Mutations in a minibinder designed against bacterial ferredoxin–NADP(+) reductase

The starting design is an 89-residue helical minibinder that sits against the target, a bacterial ferredoxin–NADP(+) reductase, through its first two helices and the loop between them. All structures and outcomes here are computed, so every statement about binding is a prediction from a modeled interface rather than a measurement.

Target sequence: MWTRGRVIERIDWNDKLFSLRIAAELASFIPGQFIKLSQLQGDKRVARAYSLVNSPDKPYAEILAVAVEDGQLSPQLQHLAIGDEIDITPTATGFMTLDEIPKGELQGRHLWFLATGTAVGPFLSMLDTAEPWQRFEKIVLVYGVREAKDLAYLDKLKGYAAQYPNQFILCLAVTREKLDGALQCRIPDGLVSGEIERKVGLTLSAADSQVMICGNPGMISGAQAALLDKGLSKNLRRAPGQITVEKYW

Starting design: MTEKEEFIKDLIDDLFMYLEWSSDDDDKEDLKEKLKEIAEKYFKLIEENGISISPSEFLELFKKFSKNEDYDFDVKFIKDVILEVLKER

On binder helix 1, Met17, Tyr18 and Trp21 gather around target Phe34, while Asp14 pairs with target Lys36. The binder's acidic loop faces target Lys234 and Arg238, and helix 2 runs past target Phe95 and Arg237. Binder Phe7, Tyr42 and Leu45 surround target Met1. All mutations are in the binder.

Step 1. Glu37Asp is predicted to be tolerated, with no real gain. The shorter acid on helix 2 still touches target Phe95 and pairs with target Arg237, although binder Glu33 loses its hold on that arginine. The starting design remains the best so far.

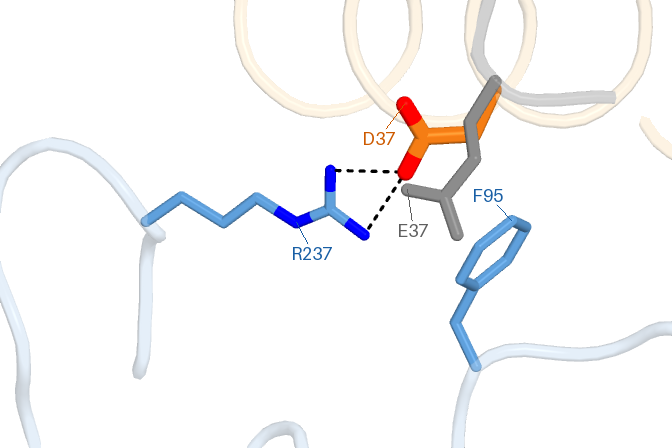
Glu37Asp beside target Phe95 and Arg237, with the old side chain gray, the new one orange and target residues blue. Dashes in these pictures mark polar contacts in a single prediction; some don't hold up in repeat predictions, and the text doesn't count them.

Step 2. Glu6Gln/Glu33Ser raises predicted affinity. Position 6 makes no steady contact before or after. On helix 2, Ser33 replaces packing and a salt bridge to target Arg237 with a hydrogen bond, and the backbone of binder Ser22 gains a bond to target Lys247. A small polar residue may fit better here, but neither mutation is isolated. Both are carried forward.

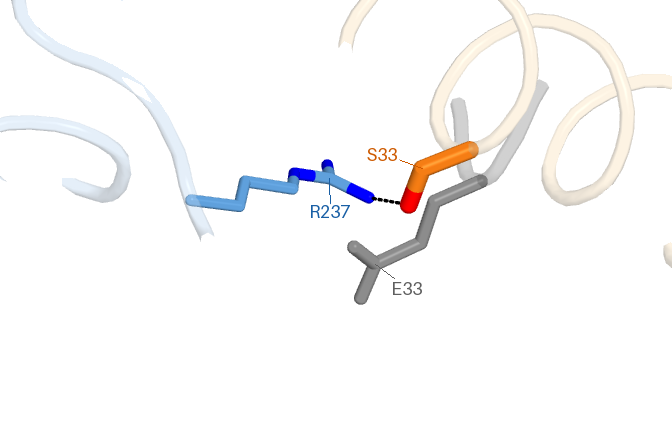
Glu33Ser with target Arg237.

Step 3. Phe7Ala/Leu45Phe is predicted to be severely damaging. Both original residues pack against target Met1, and the variant has no reliable binding pose. Removing bulk from helix 1 while adding it to helix 2 may disturb this patch or the packing between the helices.

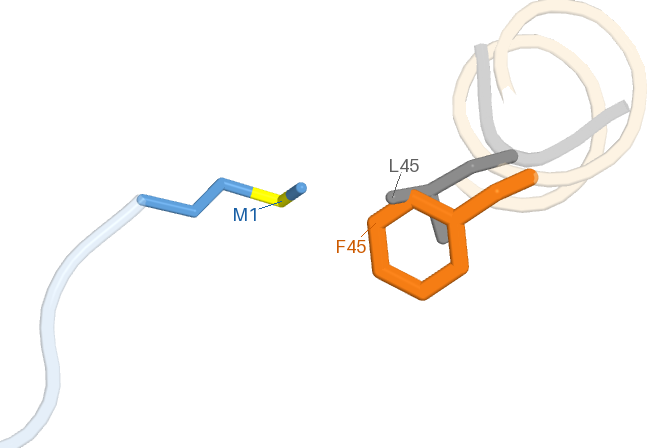
Leu45Phe near target Met1, with the variant overlaid on the earlier pose.

Step 4. Ser22Gly leaves predicted affinity essentially unchanged. This loop position loses its backbone bond to target Lys247, and binder Trp21 loses some packing. A new salt bridge from binder Asp24 to target Lys234 may compensate. Ser22 is retained.

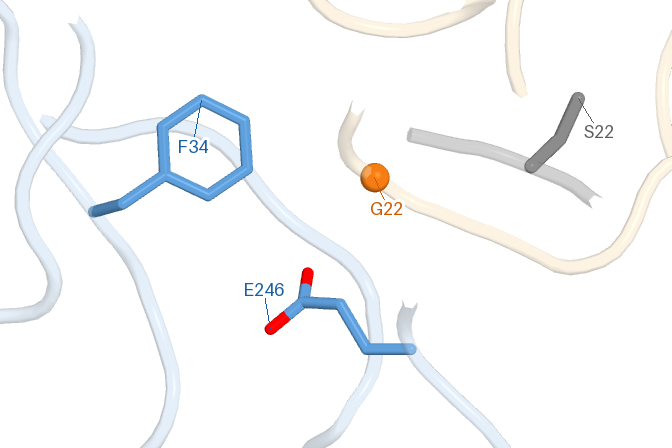
Ser22Gly with target Phe34 and Glu246, the old binder overlaid on the new pose.

Step 5. With Asp24Glu, predicted affinity falls sharply. The original loop aspartate only grazes target Lys247. In a shifted pose, the longer glutamate pairs with target Arg48 and hydrogen-bonds to target Gln72, Leu73 and Ser74, while binder Trp21 and Asp25 lose their backbone bonds to the target. The new contacts apparently do not repay the displacement.

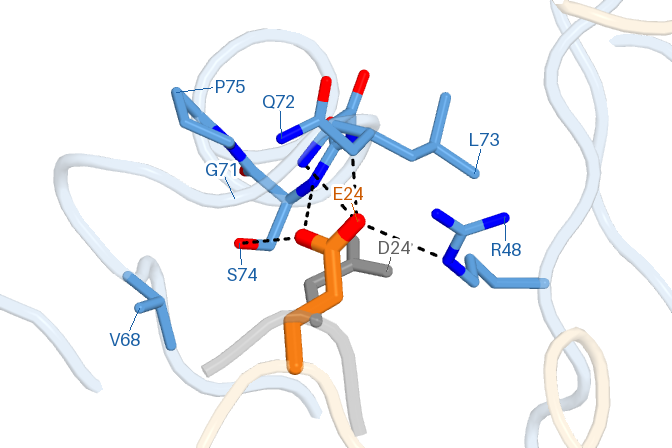
Asp24Glu with target Arg48, Val68 and Gly71 through Pro75, the old binder overlaid on the new pose.

Step 6. The predicted effect of Ser22Tyr/Glu37Tyr/Leu45Val is negative. Tyr22 and Val45 lose their predecessors' contacts with target Lys247 and Met1, respectively. Tyr37 still packs against target Phe95 but cannot form a salt bridge with Arg237. Any of these losses could contribute.

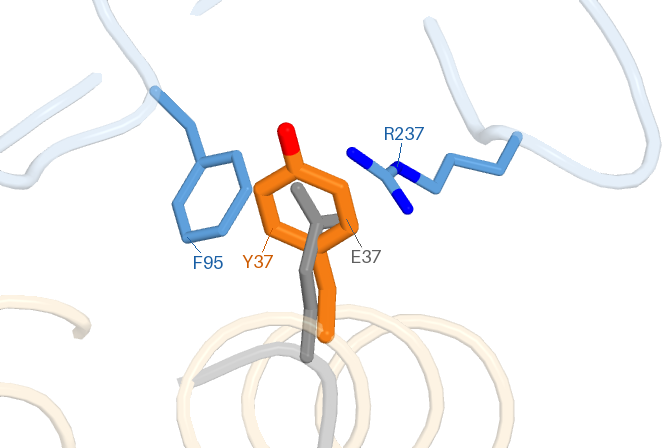
Glu37Tyr with target Phe95 and Arg237.

Step 7. Asp13Lys/Trp21Phe greatly lowers predicted affinity, and no dependable pose emerges. Trp21 had rested against target Phe34, Ala49, Glu246 and Tyr248, a site that a smaller, wholly nonpolar ring may suit poorly. Lys13 also puts a positive charge on helix 1 where an aspartate had brushed target Lys36, so repulsion is another possible cause.

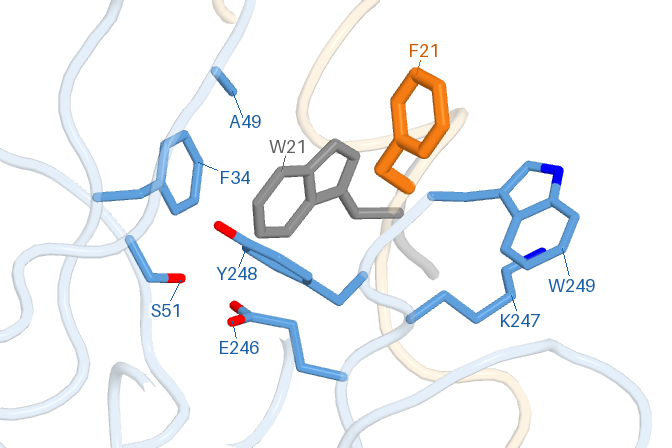
Trp21Phe overlaid on the earlier pose, near target Phe34, Ala49, Glu246 and Tyr248.

Step 8. Phe7His/Trp21Glu/Asp30Tyr is predicted to be highly damaging, with the placement of the binder left uncertain. Glu21 would bring a negative charge close to target Glu246. The other mutations alter residues that touched target Met1 (Phe7) and Leu236 and Arg237 (Asp30), so the cause cannot be narrowed to one site.

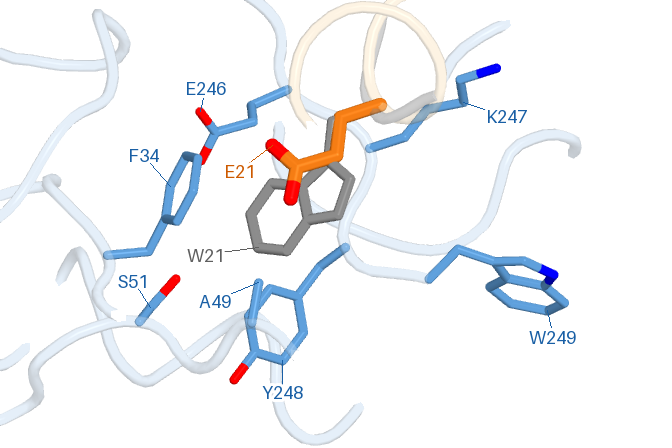
Trp21Glu overlaid on the earlier pose, near target Phe34, Ser51, Glu246 and Tyr248.

Step 9. Phe7Ile/Asp27Glu/Lys34Val has a strongly negative predicted effect and yields no trustworthy pose. Phe7 had touched target Met1, loop residue Asp27 had paired with target Arg238, and Lys34 had lain against target Phe95. Isoleucine and valine, both branched near the backbone, may also suit the helices less well.

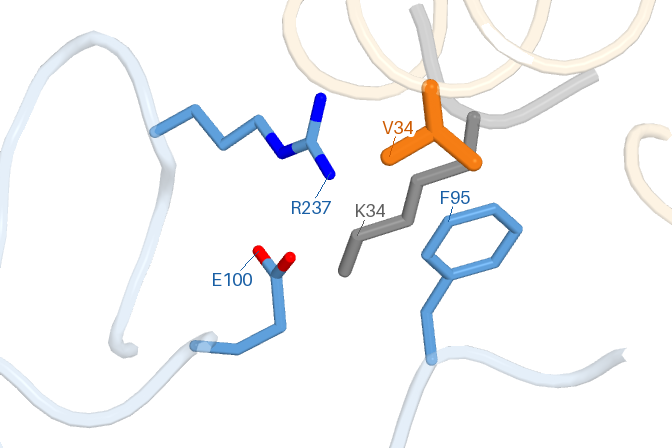
Lys34Val with target Phe95, Glu100 and Arg237.

Step 10. Predicted affinity decreases with Lys34Tyr. The ring on helix 2 keeps the packing against target Phe95, adds packing against Arg237 and hydrogen-bonds to Glu100, while binder Trp21 loses its backbone bond to target Lys247. The local contacts do not explain the decline, although lysine's flexibility or charge may matter.

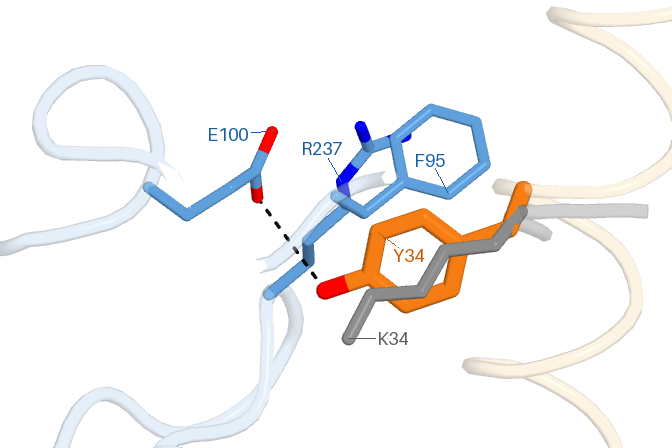
Lys34Tyr with target Phe95, Glu100 and Arg237.

Step 11. Trp21Arg is predicted to be advantageous. The arginine gives up contact with target Ala49 but keeps tryptophan's packing against target Phe34, Glu246 and Tyr248 and the backbone bond to Lys247. It adds a salt bridge to target Glu246 and a hydrogen bond to Ser51. Its long chain and charged tip appear to satisfy both the aromatic and polar parts of this site. This becomes the best design so far.

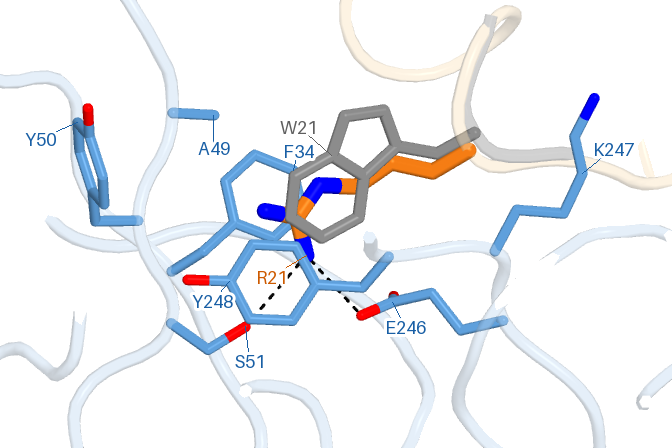
Trp21Arg among target Phe34, Ser51, Glu246, Lys247 and Tyr248.

Step 12. Predicted affinity is much lower for Ser33Asp/Lys34Ala. Asp33 pairs with target Arg238 instead of bonding to Arg237, and binder Asp27 loses its own salt bridge to Arg238, suggesting that the acids compete. Ala34 touches target Phe95 but no longer Arg237, and binder Arg21 loses its bond to target Ser51.

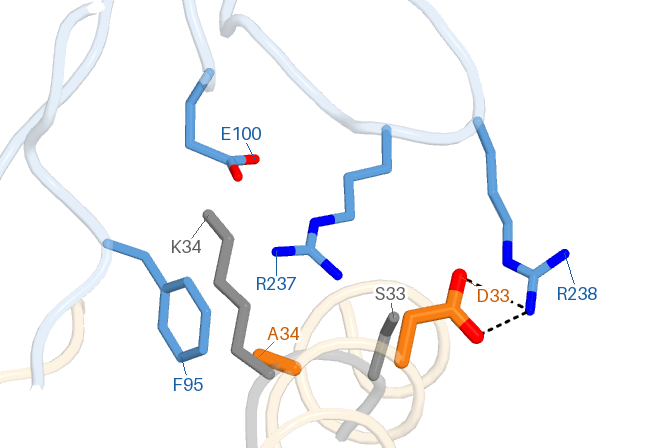
Ser33Asp and Lys34Ala with target Phe95, Glu100, Arg237 and Arg238.

Step 13. Asp14Asn/Asp30Glu causes a large drop in predicted affinity, with no well-defined pose. Asn14 lacks the charge that paired with target Lys36. Glu30 lengthens a helix 2 side chain that had packed against target Leu236 and bonded to the Arg237 backbone. Either could be responsible.

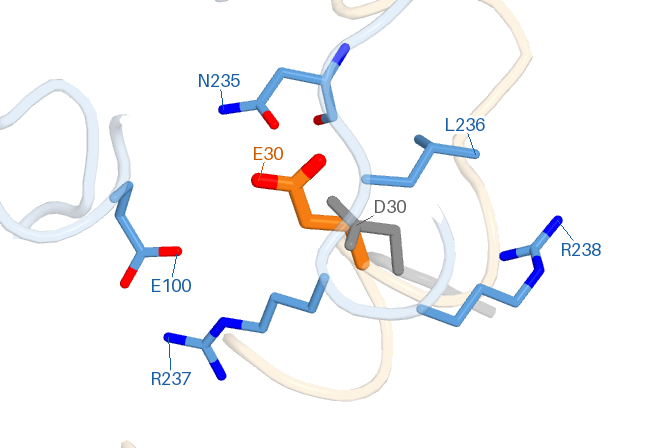
Asp30Glu overlaid on the earlier pose, near target Leu236, Arg237 and Arg238.

Step 14. The predicted effect of Tyr42Gln is neutral. Both this helix 2 position and binder Phe7 lose contact with target Met1, suggesting that this packing contributes little. Tyr42 stays.

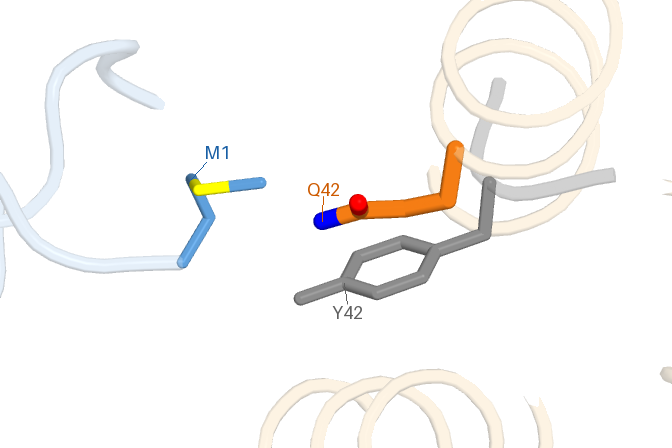
Tyr42Gln with target Met1.

Step 15. Asp30Glu/Ser33Tyr is predicted to be damaging. Glu30 keeps the aspartate's contacts and adds packing against target Arg237. Bulky Tyr33 loses serine's hydrogen bond and only skims that arginine, which binder Lys34 also ceases to touch. The contacts point toward position 33, though the mutations are not separated.

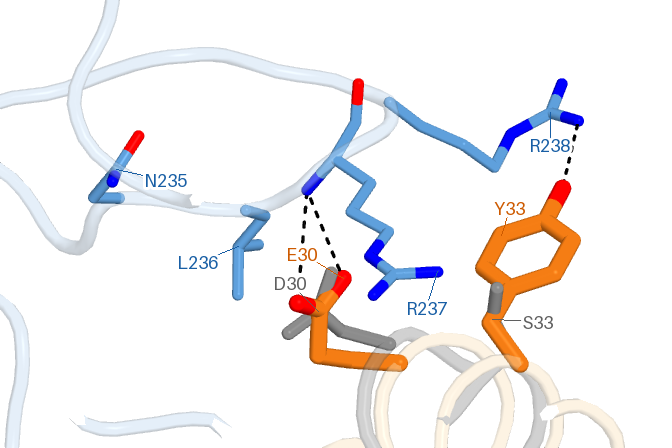
Asp30Glu and Ser33Tyr with target Asn235 through Arg238.

Step 16. Predicted affinity decreases steeply with Asp27Glu/Asp30Pro, and the binder finds no convincing pose. Both aspartates had gripped the target's Leu236–Arg238 segment. Proline cannot make the side-chain hydrogen bond of Asp30 and may distort helix 2, while the longer Glu27 may misplace its charge.

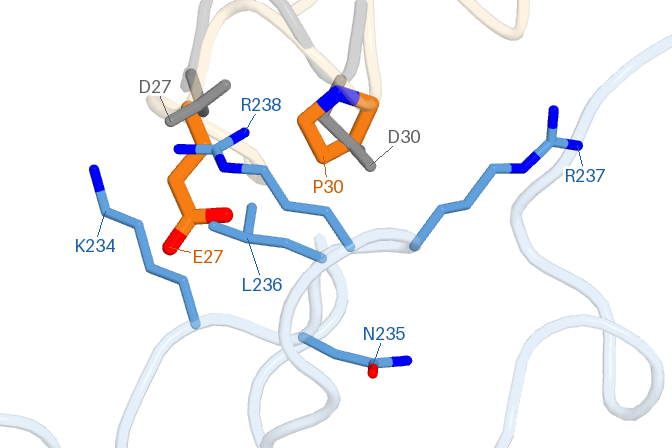
Asp27Glu and Asp30Pro overlaid on the earlier pose, beside target Lys234 through Arg238.

Step 17. The predicted effect of Tyr18Val/Asn49His/Lys79Tyr is positive. Val18 keeps tyrosine's packing against target Phe34 and Phe95, and neighboring binder Met17 gains contact with Phe34, perhaps because the smaller residue allows a closer fit. Binder Glu37 comes near the like-charged target Glu100. Positions 49 (helix 2) and 79 (helix 4) make no steady target contact before or after, but indirect contributions cannot be excluded. All three mutations are kept.

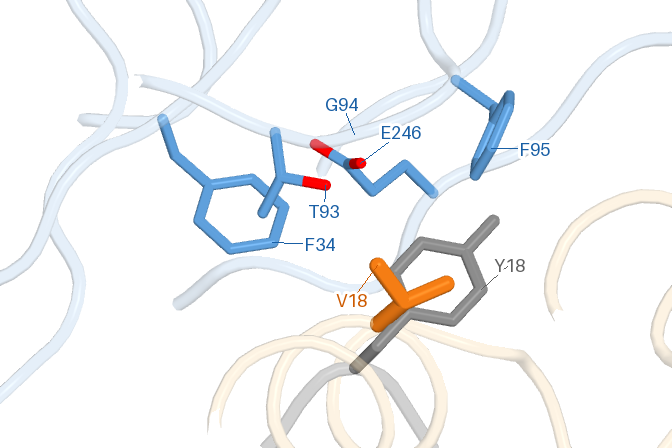
Tyr18Val with target Phe34, Thr93, Gly94, Phe95 and Glu246.

The best design overall carries Glu6Gln/Tyr18Val/Trp21Arg/Glu33Ser/Asn49His/Lys79Tyr. Its interface is modeled with confidence, and its predicted affinity is far higher than that of the starting design.

Final design: MTEKEQFIKDLIDDLFMVLERSSDDDDKEDLKSKLKEIAEKYFKLIEEHGISISPSEFLELFKKFSKNEDYDFDVKFIYDVILEVLKER

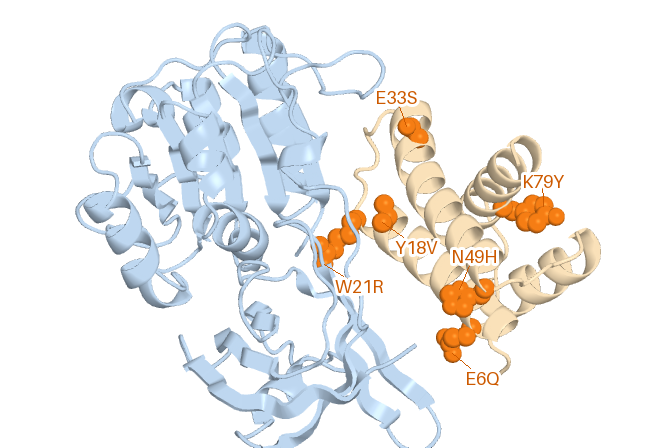
The final complex, with the target pale blue, the binder pale orange and side chains that differ from the start shown as orange spheres.

Against this target, the predictions favor nonpolar packing on its Phe34 and Phe95, supplied by binder Met17, Val18, Ile38 and the chain of Lys34. The best-supported gain is arginine at binder position 21, which packs against the target's aromatic rings while reaching Glu246 and Ser51. The target's basic Arg237–Arg238 loop is best met by binder aspartates at 27 and 30, a small polar residue at 33 and an acid of either length at 37. Acids at 13 and 14 suit target Lys36, with Asp13 forming the salt bridge in the final model.

The predictions disfavor glutamate at binder position 24 and tyrosine at 34, despite the contacts they add. Less certainly, because these appear only in combinations, they also disfavor replacing Phe7, Asp27 or Asp30, removing the negative charge at 13, 14 or 37, and placing phenylalanine or glutamate at 21, aspartate or tyrosine at 33, or a short nonpolar residue at 34.